The target is the GcrA cell cycle regulator from Bradyrhizobium, and the binder is a nanobody. Residues are numbered sequentially along each chain shown.

Target sequence: MSPASGRRQHDNMKASKPKEWSDLERRKLSAMSRRRYGAAEIAAALRRHVGSVKRMAREMGLLLKK

Starting binder sequence: QVQLQESGGGLVQAGGSLRLSCAASGRTSSIYTMGWFRQAPGKEREFVTAIGWSDGYTNYADSVKGRFTISRDNAKNTAYLQMNSLKPEDTAVYYCAGIDFGPGGSTDPKRYWGQGTQVTVSS

Folding the sequences together gives this model.
Amino acid sequence: MSPASGRRQHDNMKASKPKEWSDLERRKLSAMSRRRYGAAEIAAALRRHVGSVKRMAREMGLLLKK
Amino acid sequence: QVQLQESGGGLVQAGGSLRLSCAASGRTSSIYTMGWFRQAPGKEREFVTAIGWSDGYTNYADSVKGRFTISRDNAKNTAYLQMNSLKPEDTAVYYCAGIDFGPGGSTDPKRYWGQGTQVTVSS
């Protein structure tokens, strides 16, 4: 396994970030998408990986800037 | 409600380093995330990095990963951007930005911008 995938950085330091998105997280994603926030900024705000944000946006039918 | 003031920009040769500061004032207890964007002449403003204010969660644009480091000092309400191994393509106005969701976990984010600080990297 590469060090990047096993490296505990602040963006991956979590005791229990659930795999499932909560209703609140999804509502925040939707609101930020409507305000044209980019995927990387949303990921930072929600403490989630950019890939997870992009995948959830796709599932919700949201278009993300940049 | 929140004012952001950047400092530390300037002219530096390629390969050099700079450290930017972003001091927050006003209702700073509501800050959720602080970060940096940059805008080169004729280009759109782009995300550089951000840090979670309470938990230190970080995110970096691929173009700066490994070269730039964001940190914060909550006692001083200040975020820092250490920029190493600077390249001419890093030349831009760098803007501090903050995000706040307000009390009660609102889903309506507010974003605050600083005035920007020029970073110029000569070859």
């Amino acid at each position: 396994m590469s060090p990047a995938s096993g490296r505990r950085q602040h963006d991956n330091m979590k005791a229990s970030k659930p795999k499932e998105w909560s209703d609140l997280e999804r509502r925040k994603l939707s609101a930020m998408s409507r305000r044209r926030y980019g995927a990387a900024e949303i990921a930072a705000a929600l403490r989630r990986h950019v890939g997870s944000v992009k995948r959830m946006a796709r599932e919700m039918g949201l278009l993300l800037k940049k | 409600q929140v004012q952001l003031q950047e400092s530390g920009g300037g002219l530096v040769q390629a390969g050099g380093s700079l450290r930017l500061s972003c001091a927050a004032s006003g209702r700073t207890s509501s800050i959720y995330t602080m970060g940096w964007f940059r805008q080169a002449p004729g280009k759109e403003r782009e995300f550089v990095t951000a840090i979670g204010w309470s938990d230190g969660y970080t995110n970096y644009a691929d173009s700066v990963k490994g070269r730039f480091t964001i940190s914060r000092d909550n006692a001083k309400n200040t975020a820092y951007l250490q920029m190493n191994s600077l390249k001419p393509e890093d030349t831009a106005v760098y803007y501090c930005a903050g995000i706040d969701f307000g009390p009660g976990g609102s889903t309506d984010p507010k974003r605050y911008w600083g005035q920007g600080t020029q970073v110029t990297v000569s070859s």

Every structure and every effect on binding described here comes from a structure prediction model scoring its own modelled interfaces; nothing is measured.

Is Y32R, made together with S106A, a gain-of-affinity substitution? No, the pair is predicted to reduce affinity, so the parent sequence stays as it is. In the parent, the binder's Y32, in the first binding loop (CDR1), lies against the target's R47 and bonds to it through its backbone. S106, in the third loop (CDR3), only grazes the target's K28. The variant gets no reliable modelled placement, so its new contacts are unknown. One inference is that R32 brings a positive charge towards the positive R47.

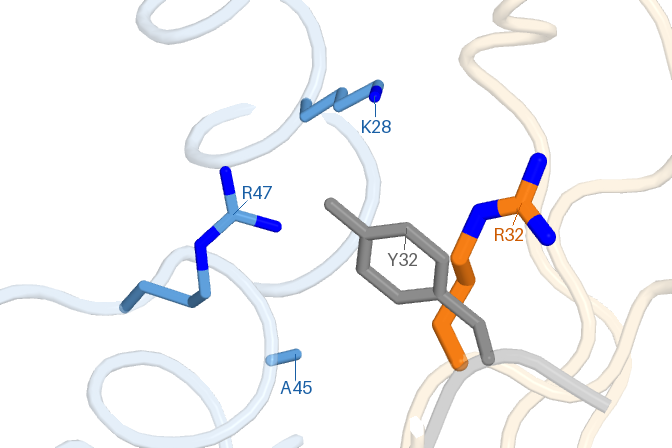
Y32R near target residues K28, A45 and R47, with the old side chain in gray, the new one in orange and the target in blue. The close-ups each come from a single predicted structure, whose polar contacts are dashed; a bond that most other predictions lack is treated as absent in the text.

How does the variant carrying S54Y and Y57R fare against the target compared with the parent sequence? It is predicted to fare worse. Both positions are in the second loop, CDR2. The binder's S54 has only slight contact with the target's R47, but Y57 covers R47 and R48 and hydrogen-bonds to the backbone of R48. No dependable pose comes back for the variant. Plausibly, R57 is repelled by those two arginines, though S54Y may share the blame.

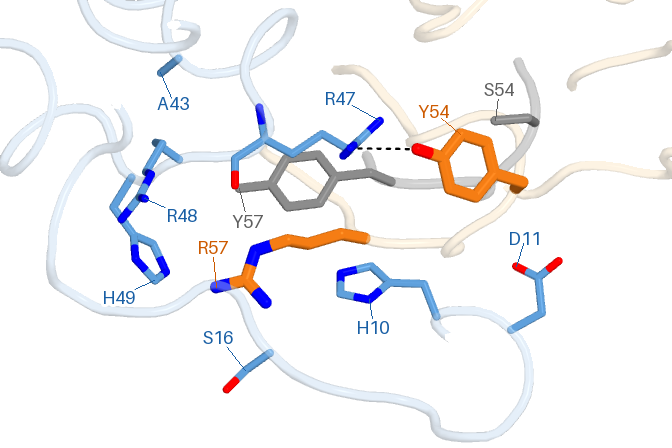
Y57R and S54Y, with target residues including R47, R48 and H49.

Is binding to the target enhanced by the variant with G52E and P109T? No, it is predicted to be strongly diminished. The binder's G52, in CDR2, sits lightly near the target's R47, while P109, in CDR3, rests on M32, R35 and Y37. An acid near R47 might look attractive, yet the model cannot settle on a pose, and the contacts don't explain the size of the drop. Perhaps T109, being more polar, suits M32 less well than proline does.

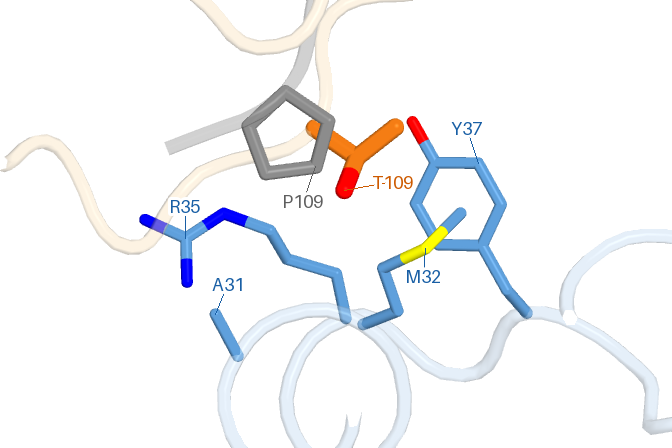
P109T, with the variant laid onto the earlier design's pose, near target residues A31, M32, R35 and Y37.

Is N59T, paired with D108Y, a gain-of-affinity substitution? Yes, affinity is predicted to improve, and both changes carry forward into a new parent sequence. In CDR2, T59 keeps the contact with the target's A44 that N59 had. In CDR3, D108 gives up its salt bridge with R35, and Y108 lies against that same arginine instead. An aromatic ring can pack well on an arginine side chain, which may help, but the pair doesn't show which change matters more.

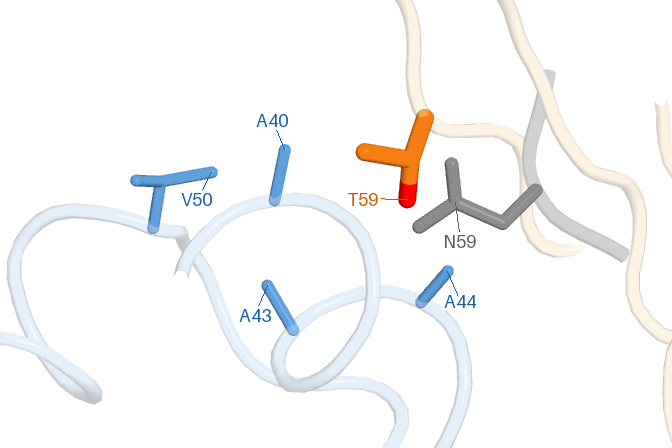
N59T beside target residues A40, A43, A44 and V50.

How does the variant with T59N and S106T fare compared with the parent sequence? It is predicted to fare far worse. T59N undoes a change just accepted, removing the threonine that touches the target's A44. S106 has no lasting contact in this parent. The variant's pose can't be trusted, so the contacts offer no explanation. The result is consistent with threonine, less polar than asparagine, suiting an alanine-rich surface, but S106T could also be responsible.

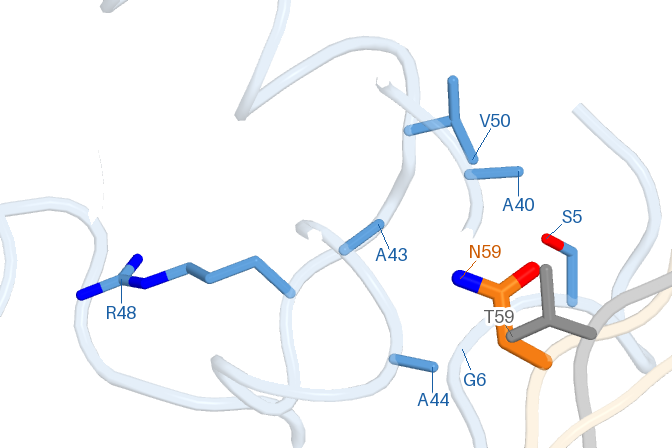
T59N, with target residues including A40, A43, A44 and R48.

Is binding enhanced by the variant with Y108H and R111P? No, it is predicted to be diminished. Both changes are in CDR3. The binder's Y108 lies on the target's R35, and H108 only brushes it. R111 packs on Y37 and forms a salt bridge with E41; P111 has no charge to offer E41 and keeps just a trace of Y37. The binder also shifts, and I99 loses its contact with E41. Losing the charge pair is a likely part of the cost, though the two changes aren't separated.

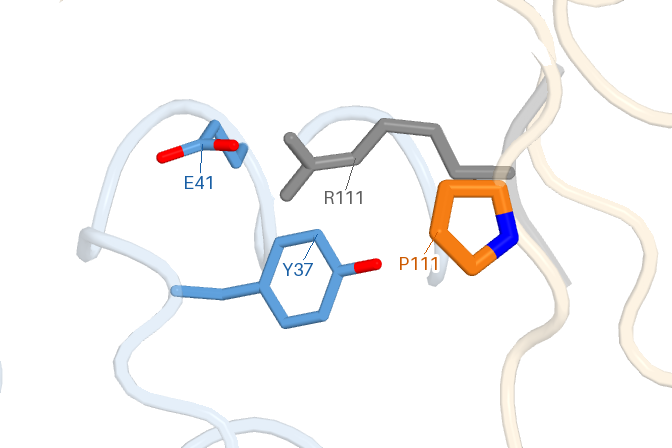
R111P, with target residues Y37 and E41.

Is Y32M, combined with G56W, a gain-of-affinity substitution? No, it is predicted to reduce affinity greatly. Y32 still holds the target's R47 by packing and a backbone hydrogen bond, while G56, in CDR2, has no steady partner. The variant yields no pose worth reading. M32 lacks an aromatic ring to set against R47, and W56 is a bulky addition where nothing was being held; either could contribute.

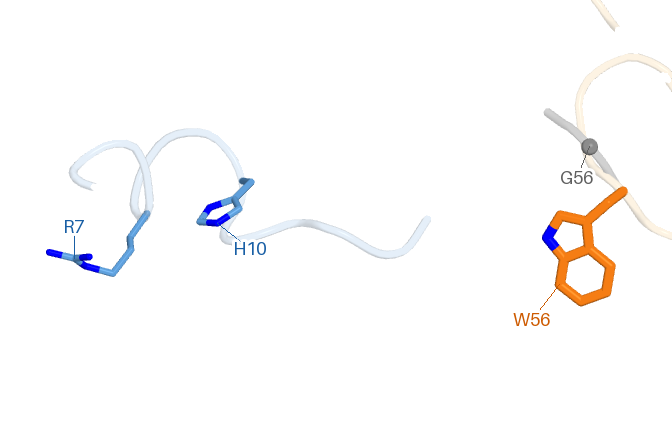
G56W, with target residues R7 and H10.

How does the variant with I99L and R111G fare against the target? It is predicted to fare far worse than the parent sequence. In CDR3, I99 rests on the target's E41, and R111 again supplies packing on Y37 and the salt bridge with E41. Glycine has no side chain to do either job, which is a reasonable explanation for the loss. Still, the variant's placement is uncertain, and I99L changes at the same time.

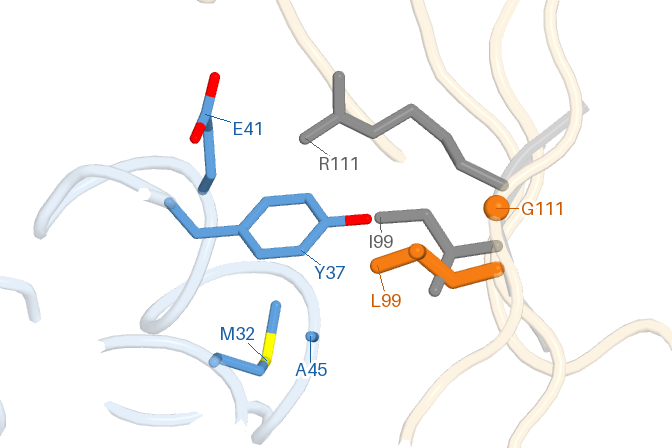
I99L and R111G, with target residues M32, Y37, E41 and A45.

Is binding enhanced by the variant with D55K and T58N? No, it is predicted to be diminished. In CDR2, the binder's D55 pairs its negative charge with the target's positive R47. K55 reverses that charge and retains only a faint contact, as like charges would suggest. T58N gives up a slight touch on R7. The binder moves: Y32 and T33 lose their bonds to R47, and new contacts with K28, A44 and A45 don't make up for it.

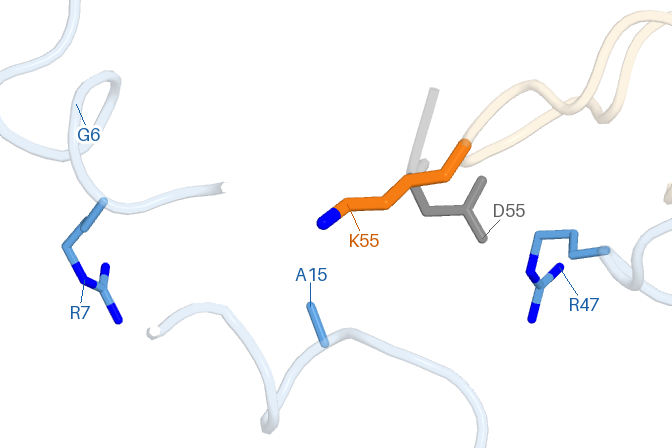
D55K, with target residues G6, R7, A15 and R47.

Is Y32N, joined by P109I, a gain-of-affinity substitution? Yes, affinity is predicted to improve, and N32 and I109 enter the parent sequence. N32 keeps the backbone hydrogen bond to the target's R47 and replaces the tyrosine's packing with a side-chain hydrogen bond. I109 still covers M32 and Y37, a place where a nonpolar side chain plausibly fits. S106 gains a backbone bond to K28, while F101 loses M32. Credit belongs to the pair.

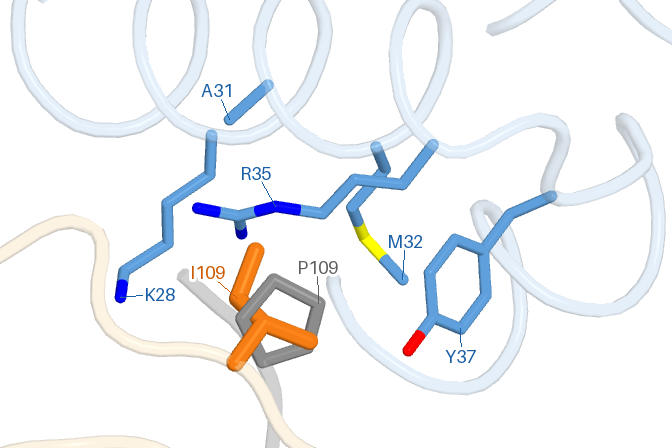
P109I, with target residues K28, A31, M32, R35 and Y37.

How does the variant with N32Y and Y57F fare compared with the parent sequence? It is predicted to fare worse. Y32 returns, packing on the target's A45 and R47 and keeping its backbone bond, but without N32's side-chain bond. F57 still lies on R47 and R48, yet it has no hydroxyl and loses the hydrogen bond to R48's backbone. Each change therefore gives up a polar contact, and the two can't be told apart here.

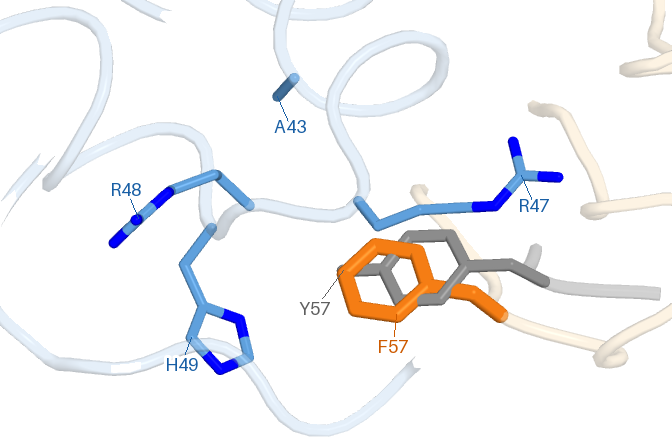
Y57F, with target residues A43, R47, R48 and H49.

Is binding enhanced by the variant with Y57D and T107Q? No, it is predicted to be strongly diminished. D57 forms a salt bridge with the target's K14 and stays on R47, but loses R48 altogether. In CDR3, T107 had packed on R27 and bonded through its backbone to R35; Q107 holds neither steadily. The pose shifts too. A new charge pair apparently doesn't replace the tyrosine's broad contact, though T107Q may account for much of the loss.

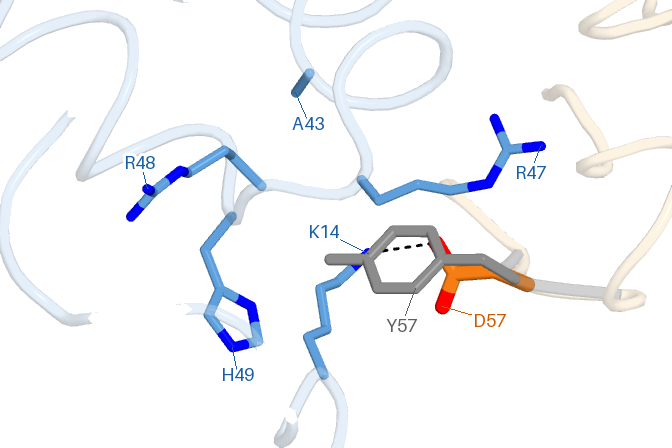
Y57D, with target residues K14, A43, R47, R48 and H49.

Is Y57I, together with G52M, a gain-of-affinity substitution? No, it is predicted to reduce affinity by a wide margin. M52 does pack on the target's R47, more than G52 managed. I57, however, leaves R47 and R48 for M13, and N32 and T33 lose their hydrogen bonds to R47. Isoleucine is nonpolar and can't replace the tyrosine's hydrogen bond, a likely factor, but G52M isn't cleared.

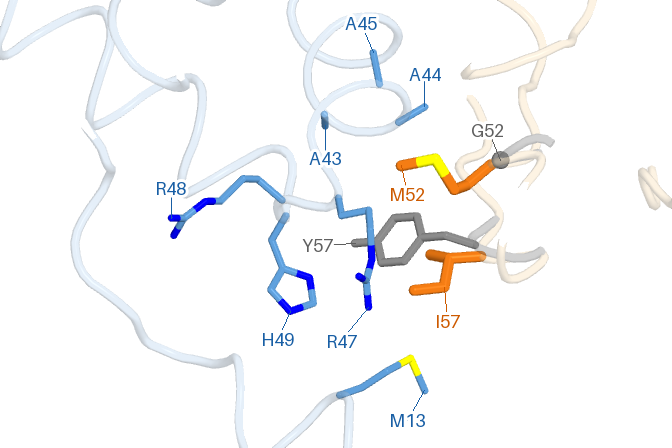
Y57I and G52M, with target residues including M13, A44, R47 and R48.

How does the variant with Y57L and S106A fare against the target? It is predicted to fare worse than the parent sequence. L57 keeps the target's R47 but drops R48 and the bond to its backbone. A106 rests on R27, and the backbone bond that S106 made to K28 disappears. As the binder shifts, N32 and F101 pick up contacts with A45 and M32, without rescuing the result. Leucine's lack of a polar group is one probable reason.

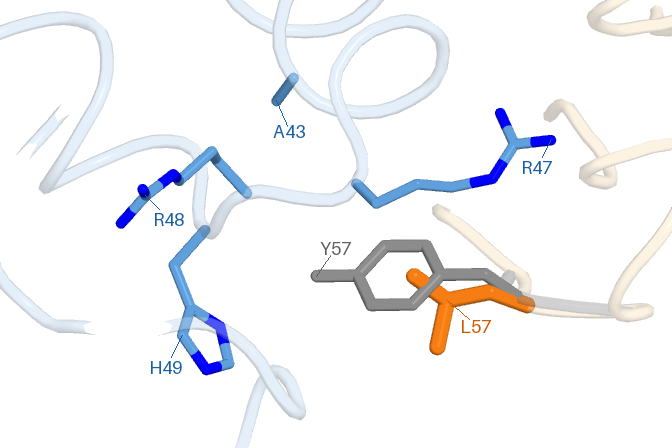
Y57L, with target residues A43, R47, R48 and H49.

Is binding enhanced by the variant with D55Y and I109N? No, it is predicted to be essentially unaltered, so the parent sequence stands. Y55 packs on the target's R47 but gives up the salt bridge. N109 trades contact with M32 for hydrogen bonds to R35 and Y37. Meanwhile, N32 and T33 leave R47 for A45. Gains and losses seem to offset each other, so either change could be hiding the other's effect.

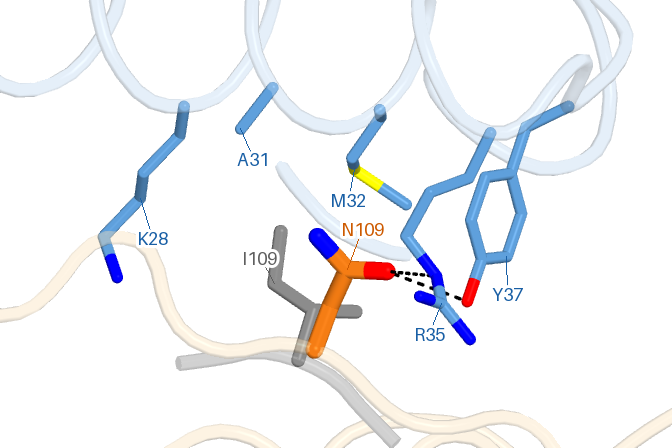
I109N, with target residues K28, A31, M32, R35 and Y37.

Is D55G, made with G105A, a gain-of-affinity substitution? No, it is predicted to reduce affinity. G55 has no side chain with which to reach the target's R47, so both packing and salt bridge vanish. A105, in CDR3, touches L24 and R27 as lightly as G105 did. N32 and T33 also lose R47, despite new contacts elsewhere. The missing negative charge is the likelier cause, since little changes around position 105.

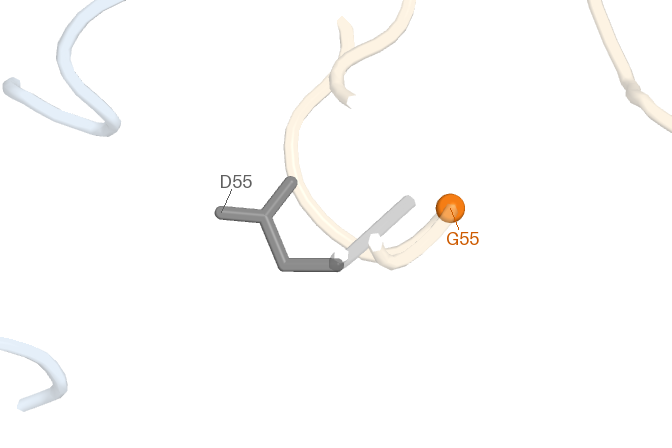
D55G, with the old binder laid onto the new pose and no target residue close enough to be drawn.

How does the variant with I99L and G104M fare compared with the parent sequence? It is predicted to fare about equally, and isn't adopted. L99 stays on the target's Y37 but loses E41. M104 packs on L24 and K28, where G104 hardly made contact. The backbones of F101 and P103 gain bonds to K28, while T33 loses R47 and T107 loses R27. The nonpolar gain at L24 may be cancelled by these losses.

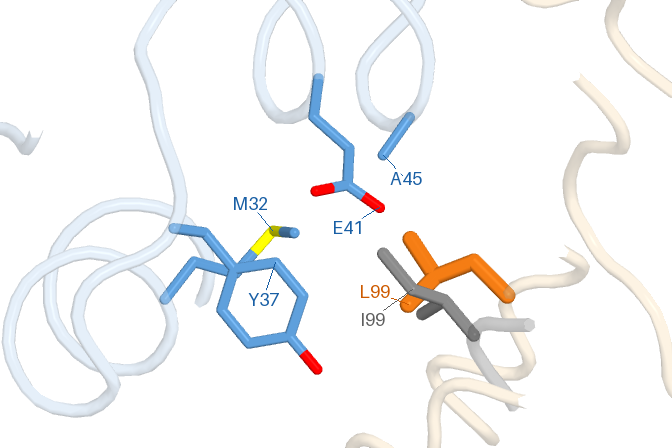
I99L, with target residues M32, Y37, E41 and A45.

Is binding enhanced by the variant with Y57L and I109Y? No, it is predicted to be strongly diminished. Y109 actually adds contacts, packing on the target's M32, Y37 and E41 and hydrogen-bonding to E41. But L57 again loses R48, N32 and T33 lose their bonds to R47, and I99 loses E41. A new salt bridge from the binder's D62 to K54 doesn't compensate. Larger size at 109 may disturb the neighbouring fit, though Y57L confuses the picture.

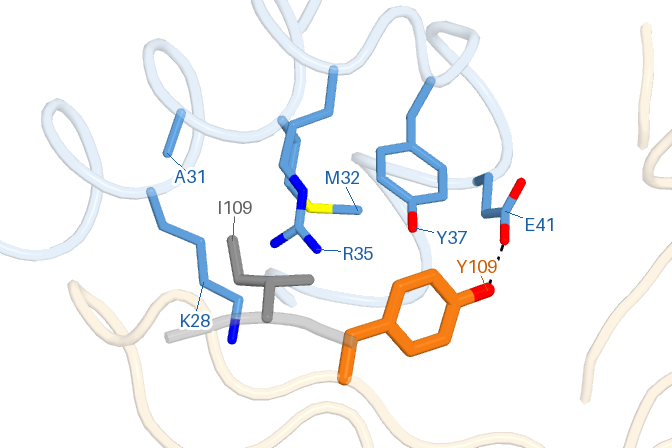
I109Y, with target residues including M32, R35, Y37 and E41.

Is G52N, combined with G104Y, a gain-of-affinity substitution? Yes, affinity is predicted to improve, and both changes are carried forward. N52 packs on the target's R47 and hydrogen-bonds to the backbones of A44 and A45, which G52 had no side chain to do. Y104 packs on L24. N32 moves its bonding from R47 to A45's backbone, and Y57 reaches A44. New polar and aromatic contacts plausibly help, with the credit shared.

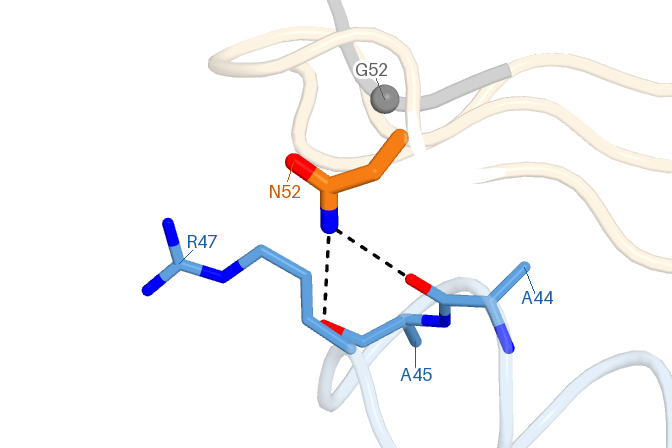
G52N, with target residues A44, A45 and R47.

This last variant is the overall best, predicted to bind far better than the starting design. It carries Y32N, G52N, N59T, G104Y, D108Y and P109I.

Final binder sequence: QVQLQESGGGLVQAGGSLRLSCAASGRTSSINTMGWFRQAPGKEREFVTAINWSDGYTTYADSVKGRFTISRDNAKNTAYLQMNSLKPEDTAVYYCAGIDFGPYGSTYIKRYWGQGTQVTVSS

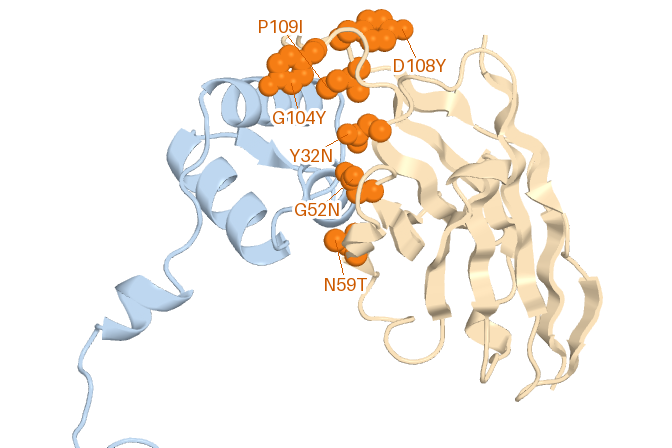
The whole final complex, with the target in pale blue, the binder in pale orange and the side chains that differ from the start as orange spheres.

What, then, does this target want from a binder? The predictions favor a tyrosine at 57, lying on the target's R47 and R48 and bonding to backbone; all six variants that replace it rank worse, though always alongside another change. They favor an acid at 55 facing R47: lysine and glycine rank worse, while tyrosine breaks even beside I109N. They favor arginine at 111, pairing with E41, since both variants that remove it lose ground.

Small polar side chains look suitable at 32, 52 and 59, near R47 and the alanines, and nonpolar isoleucine at 109, against M32 and Y37. Tyrosines at 104 and 108 appear in improving pairs, so their individual worth is less certain. I99 is best kept, although leucine breaks even once.

What is best avoided? Positive charge facing R47 and R48, the loss of the charge partners for R47 and E41, and nonpolar replacements for Y57. Changes at S106 and T107 also appear only in losing variants, but no variant tests them alone.